Q: How does a binder grip a site where greasy and aromatic side chains lie among charges, amides and exposed backbone? Every polar group it covers gives up water and needs something in return. The target is 2-amino-4-hydroxy-6-hydroxymethyldihydropteridine pyrophosphokinase from Prevotellaceae, and the binder is a nanobody.

Target: MDSSNQFLLLSLGTNNEQVKHMDDAQKYIDQAFTNVRYSKCIWTAPVGGGTNLYLNRLAVTSTALSYDKVVEITKDIERRLGRMAEDKRRHRVPIDIDVLQLGQSVYHDKDWQRQYVKQLLSDIGL

Starting binder: QVQLVESGGGLVQAGGSLRLSCAASGSTSGIFRMGWYRQAPGKQRELVAAIIALVFKDYADSVKGRFTLSRDNAKNTVYLQMNSLKPEDTAVYYCNVDNFRDYWGQGTQVTVSS

Backbone model:
Amino acid sequence: MDSSNQFLLLSLGTNNEQVKHMDDAQKYIDQAFTNVRYSKCIWTAPVGGGTNLYLNRLAVTSTALSYDKVVEITKDIERRLGRMAEDKRRHRVPIDIDVLQLGQSVYHDKDWQRQYVKQLLSDIGL
Amino acid sequence: QVQLVESGGGLVQAGGSLRLSCAASGSTSGIFRMGWYRQAPGKQRELVAAIIALVFKDYADSVKGRFTLSRDNAKNTVYLQMNSLKPEDTAVYYCNVDNFRDYWGQGTQVTVSS
């Protein structure tokens, strides 16, 4: 039984129909979590061999959910907005939602060092 | 509800050191930011140092290399070690905690004499 709310930090990224998919992802996140605070968006260089820019945003909230339940939710959102394997072969990312931190647990250590993550953390922490 | 207890301010000569401490109690499990702001007379409150999301430390440019922020997670306490103090560091220093509501300490005066 989760007895208390813990800090949750999510990283959102998209390189396909970026404004639309970011807006849709935020609607689903707002339905699944309460009092979600969002950073500004930032455009970043393509990764993974594609040519489309990424749009990135951070989201923070608190939750009593376990890591496994949070991931279940984020994967469901990704699936609802995602494309089949064909999109992956074309380097299309309709939405990626990663857990960077839940409570005292930190994930995706390399992402924390990226300049855009530091910039968005500074923005959302104000 | 979060309660904040600040300590460590005072008068010190230029080049000296002070260590500020702020302990948070109450509903602390949702805290995503803890740190220090300062306000000099006639100026706006400005960030000094904060820990955001447990691992990211953000410092004002004017204090980088001189001030070190640390956190004792078990005690929900942040410490600001202030070294090589300058007269321009003179201000009221405020502890700040954000758990999706802002909480502010009462402030502690730091005065650096020349």

A: It has to match both shape and chemistry, mainly with its CDR loops. All structures and binding outcomes here are computed, not measured. Numbering runs sequentially along each chain, not by an antibody scheme.

Q: In CDR2, Ala53 rests against the target's Phe7 and Trp112. Should I expect alanine 53 to tryptophan to boost binding?

A: No, expect a decline. No reliable pose emerges, probably because an indole cannot fit where a methyl group meets those rings.

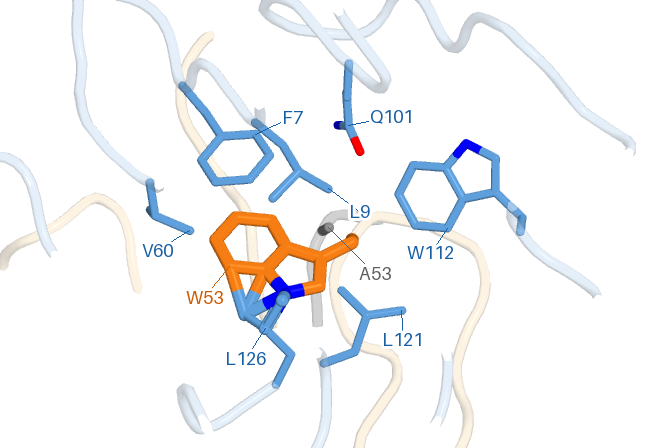
Alanine 53 to tryptophan, with the old side chain gray, the new one orange, and target residues, including Phe7 and Trp112, blue. Each close-up shows one of several predicted models, with close polar atoms joined by dashes; some don't hold up in repeat predictions, and the text doesn't count them.

Q: Arg33 in CDR1 hydrogen-bonds to the target's Gly125 backbone. Does arginine 33 to lysine make the association less stable?

A: No, it is predicted to become more stable, so lysine is kept. Lys33 makes no lasting target contact in this model, which leaves the gain unexplained.

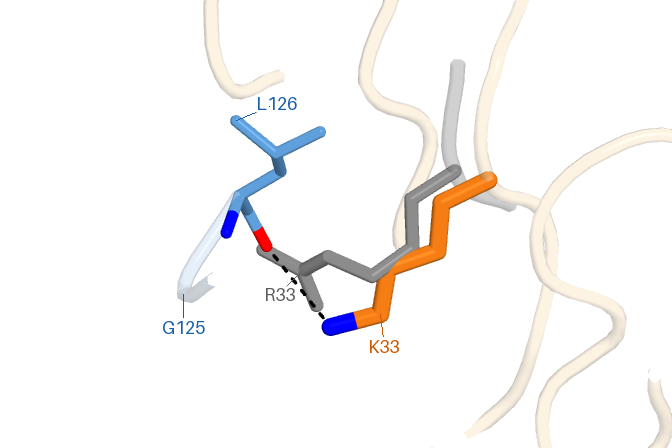
Arginine 33 to lysine, beside target Gly125 and Leu126.

Q: Leu54 in CDR2 lies against the target's Gln101 and Gln104. If we swap leucine 54 to isoleucine, does the binder hold on any differently?

A: Not really; the modelled hold is about the same, and leucine stays. Isoleucine meets the same glutamines, which seem to accept either isomer.

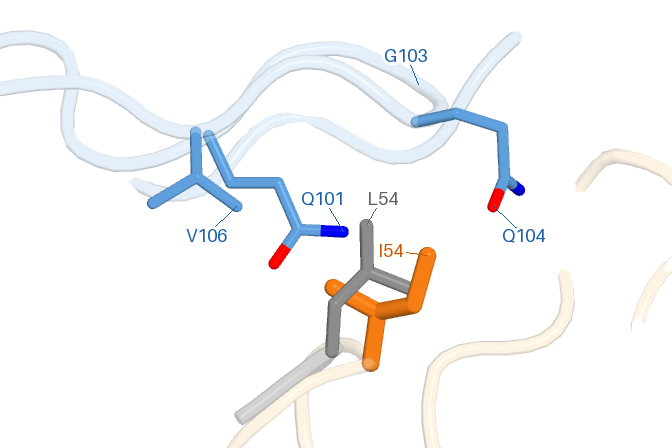
Leucine 54 to isoleucine, near target Gln101, Gln104 and Val106.

Q: Asp58 in CDR2 hydrogen-bonds to the target's Ser122. Can I change aspartate 58 to tyrosine without worrying about losing binding?

A: Yes, predicted binding improves, and the change carries forward. Tyr58 trades that bond for packing against target Leu126, while binder Ser29 and Gly30 gain backbone hydrogen bonds with target Phe7 and Asn5, respectively. A leucine neighbour plausibly suits an uncharged side chain better than a carboxylate.

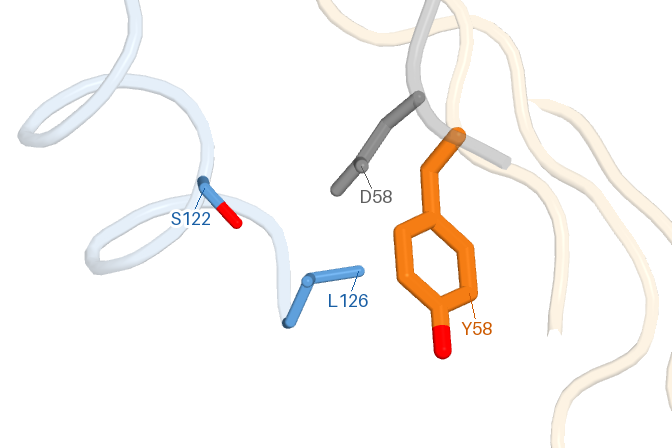
Aspartate 58 to tyrosine, beside target Ser122 and Leu126.

Q: With that ring against target Leu126, does tyrosine 58 to valine improve binding, or is it a liability?

A: It improves computed binding, giving the best design so far. Val58 only grazes target Ser122 and Leu126, so the ring appears dispensable. Binder Ser29 and Ala53 now hydrogen-bond to target Ser3 and Gln101, and binder Leu54 meets target Phe7. The previous step's backbone bonds go, as does one from Leu54 to Gln101. This reshuffle offers no clear cause.

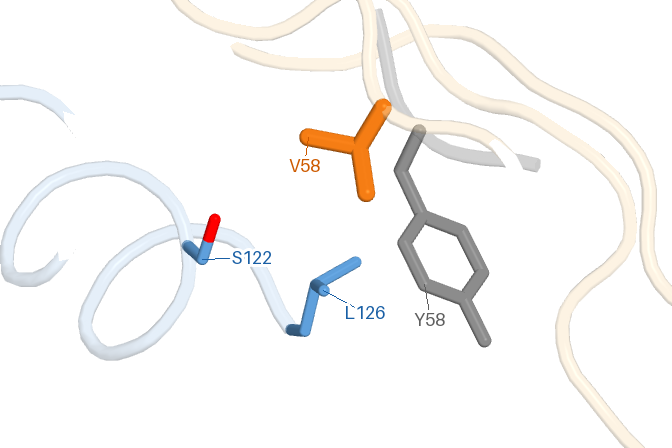
Tyrosine 58 to valine, beside target Ser122 and Leu126.

Q: Ser29 in CDR1 now bonds to the target's Ser3 backbone. Briefly: serine 29 to glutamine and binding?

A: No real effect is predicted, so serine stays. Glutamine merely brushes target Ser3, Asn5, Gln6 and Phe7. Shifts elsewhere may compensate, including binder Phe32 settling against target Gly125.

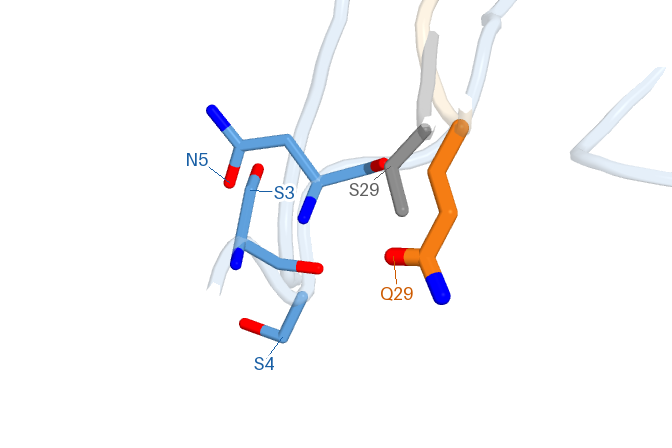
Serine 29 to glutamine, near target Ser3, Ser4 and Asn5.

Q: Ile52 in CDR2 nestles against the target's Leu121, Gly125 and Leu126. Should I expect a boost from isoleucine 52 to tyrosine?

A: No, expect a steep decline. The binder cannot be placed with confidence, suggesting that this nonpolar patch has no room for a long, polar-tipped ring. Isoleucine stays.

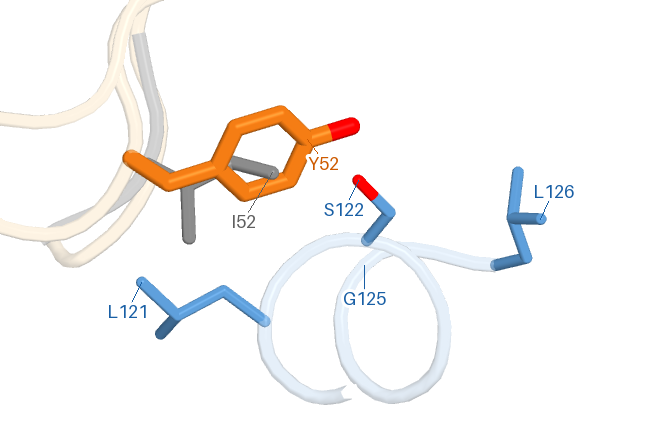
Isoleucine 52 to tyrosine, among target Leu121, Gly125 and Leu126.

Q: Near Ile52 and its patch, the binder's Phe56 covers target Lys118 and Leu121. Do isoleucine 52 to methionine and phenylalanine 56 to leucine together destabilize the association?

A: Yes, it is predicted to be far less stable, and both are dropped. There is no trustworthy pose. Both replacements are hydrophobic, so shape probably matters too, though neither can be blamed alone.

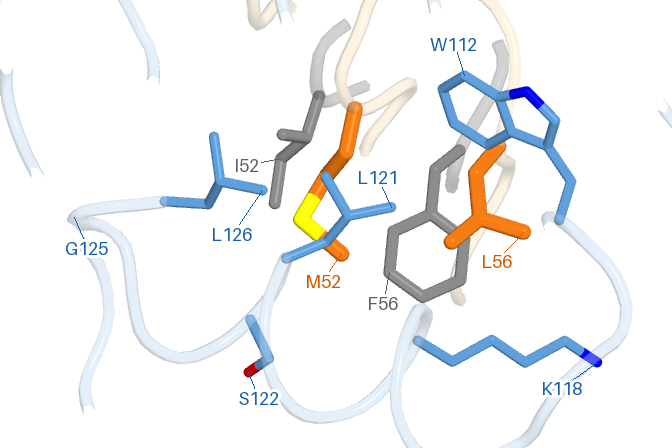
Isoleucine 52 to methionine and phenylalanine 56 to leucine, near target Lys118, Leu121 and Leu126.

Q: In the best design so far, Lys33 now touches target Gly125 and bonds to its backbone. With lysine 33 to histidine, does the binder hold on differently?

A: Yes, its predicted hold is much weaker, with no dependable pose, so lysine remains. Histidine is shorter and mostly neutral, and may fail to reach a backbone oxygen accessible to lysine or arginine.

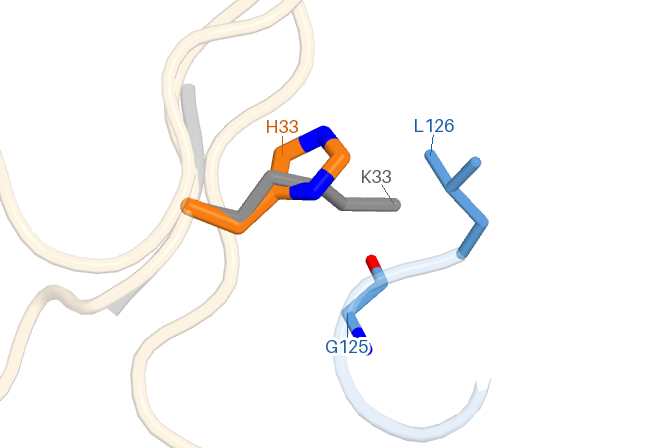
Lysine 33 to histidine, beside target Gly125 and Leu126.

Q: Phe100 in CDR3 lies across the target's Val60, Thr61 and Ser62. Can I safely order phenylalanine 100 to tyrosine?

A: No, binding is expected to drop sharply, so phenylalanine stays. Of those contacts, tyrosine keeps only Ser62, and others shift in CDR1 and CDR2. The added hydroxyl may be costly to bury against this strand, displacing the ring.

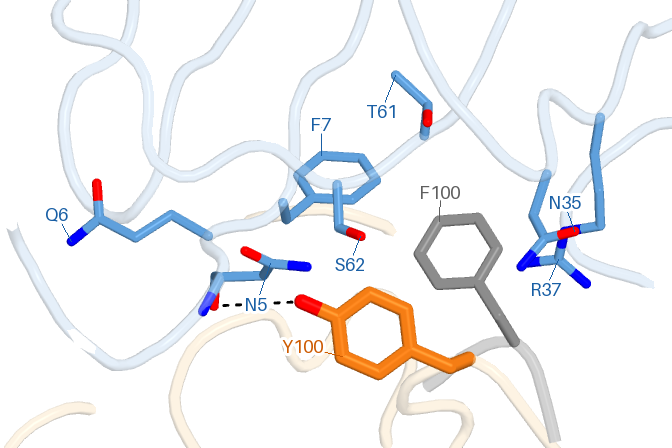
Phenylalanine 100 to tyrosine, near target Phe7, Thr61 and Ser62.

Q: Given Lys33's bond to target Gly125, is reverting lysine 33 to arginine an improvement or a liability?

A: Neither; it is predicted to be neutral, and lysine is retained. Arginine makes the same bond and packing, so either long, positive side chain seems to serve. Lysine's earlier advantage does not show in this background.

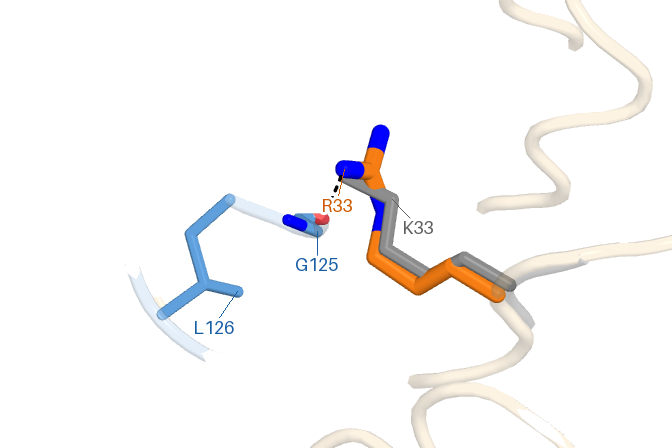
Lysine 33 to arginine, beside target Gly125 and Leu126.

Q: Gly30 in CDR1 skims the target's Asn5, Gln6 and Phe7. In brief, what does glycine 30 to serine do for binding?

A: Improves it, by prediction, and serine is adopted. Its own contacts stay light, now including target Ser62. Binder Ser29 swaps its bond to target Ser3 for backbone pairing with Phe7, while binder Leu54 takes over the bond to target Gln101 and reaches Val106. Replacing flexible glycine may steady the loop.

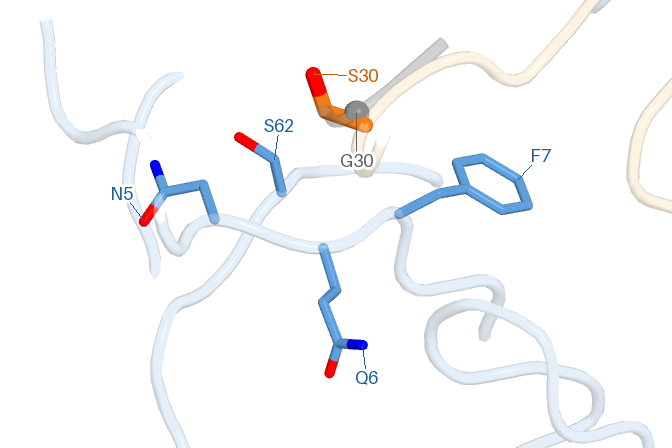
Glycine 30 to serine, near target Asn5, Gln6, Phe7 and Ser62.

Q: The binder's Leu54 now meets target Gln101, Gln104 and Val106, and its Val55 touches target Trp112. Should I expect a boost from leucine 54 to isoleucine plus valine 55 to glutamate?

A: Yes, a boost is predicted, and both carry forward. Ile54 keeps the backbone bond to Gln101 and sits against Gln104, Val106 and Trp112, while Glu55 has no persistent partner. Perhaps isoleucine covers the tryptophan as glutamate faces water. Isoleucine alone is neutral in an earlier background, so the credit stays with the pair.

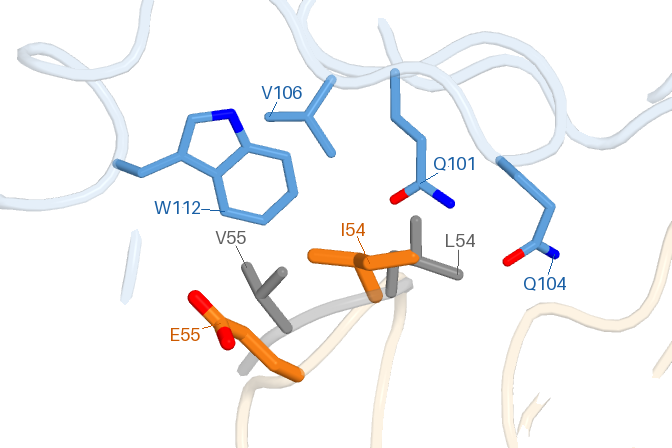
Leucine 54 to isoleucine and valine 55 to glutamate, near target Gln101, Gln104, Val106 and Trp112.

Q: Binder Ser29 touches target Gln6 and pairs backbones with Phe7. Does serine 29 to phenylalanine make the association less stable?

A: Yes, far less stable in the prediction, so serine stays. Phe29 has no steady hold on the target; its bulk probably keeps the backbones apart.

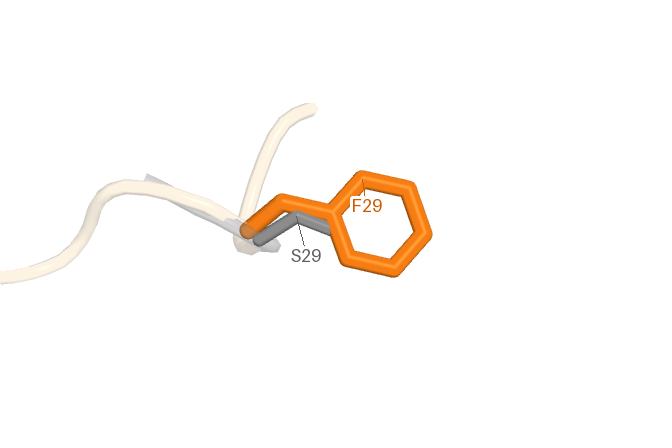
Serine 29 to phenylalanine, with the old binder laid onto the new pose and no target residue near enough to draw.

Q: Ser29 keeps those contacts, then, and binder Phe100 covers target Phe7, Val60, Thr61 and Ser62. With serine 29 to tyrosine and phenylalanine 100 to serine, is the hold any different?

A: Yes, the modelled hold is far weaker, and neither is kept. No convincing pose forms. Crowding at 29, lost packing at 100, or both could be responsible.

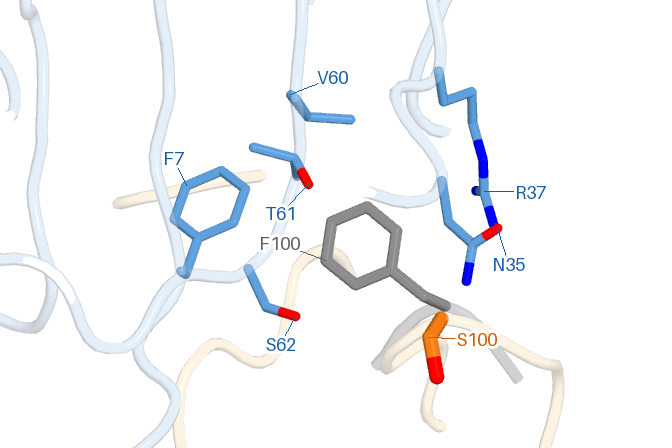
Phenylalanine 100 to serine, with the variant laid onto the earlier design's pose, near target Phe7, Val60, Thr61 and Ser62.

Q: Phe32 in CDR1 contacts the target's Phe7, Arg37, Ile124 and Gly125, and Asp98 in CDR3 forms a salt bridge with that arginine. Can I order phenylalanine 32 to methionine with aspartate 98 to arginine without losing binding?

A: No, predicted binding falls heavily, so both are discarded. Met32 touches target Phe7 and Val60. Arg98 bonds to the Gly125 backbone but puts positive charge beside Arg37, and binder Phe100 loses much of its packing. Repulsion is a plausible cause, though it cannot be separated from losing the ring.

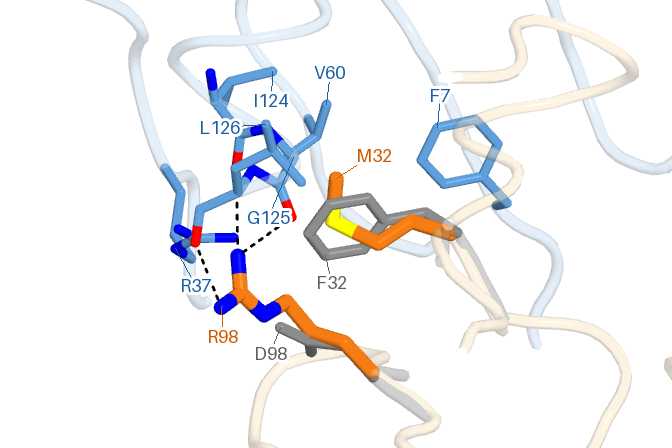
Phenylalanine 32 to methionine and aspartate 98 to arginine, near target Phe7, Arg37, Val60 and Gly125.

Q: Which design comes out best overall?

A: The one carrying Ser30, Lys33, Ile54, Glu55 and Val58. It is predicted to bind far better than the start, with a confidently modelled interface.

Final binder: QVQLVESGGGLVQAGGSLRLSCAASGSTSSIFKMGWYRQAPGKQRELVAAIIAIEFKVYADSVKGRFTLSRDNAKNTVYLQMNSLKPEDTAVYYCNVDNFRDYWGQGTQVTVSS

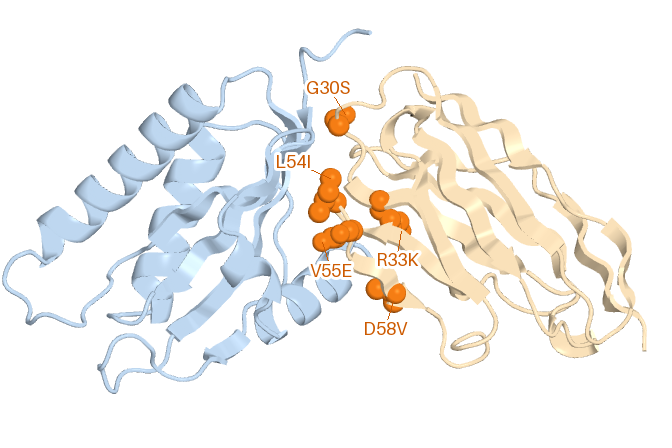
The whole final complex, with the target pale blue, the binder pale orange, and side chains that differ from the start as orange spheres.

Q: What does this target want from a binder?

A: The predictions favor closely fitted nonpolar side chains. The binder's Phe32 and Phe100 cover the region around target Phe7, its Ile52 and Phe56 meet the helix around target Leu121, and its small Ala53 and branched Ile54 lie against target Trp112. Around these, they favor aspartate at 98 facing target Arg37, lysine or arginine at 33 for the target's Gly125 backbone, and backbone bonds from binder positions 29 and 54.

They also favor serine at 30, valine at 58, and glutamate at 55 alongside Ile54, although those three residues make little direct contact. They disfavor large rings at 29, 52 and 53, histidine at 33 and tyrosine at 100. With less certainty, because the changes come in pairs, they warn against shrinking the binder's Phe32 or Phe56, or placing a positive charge beside target Arg37.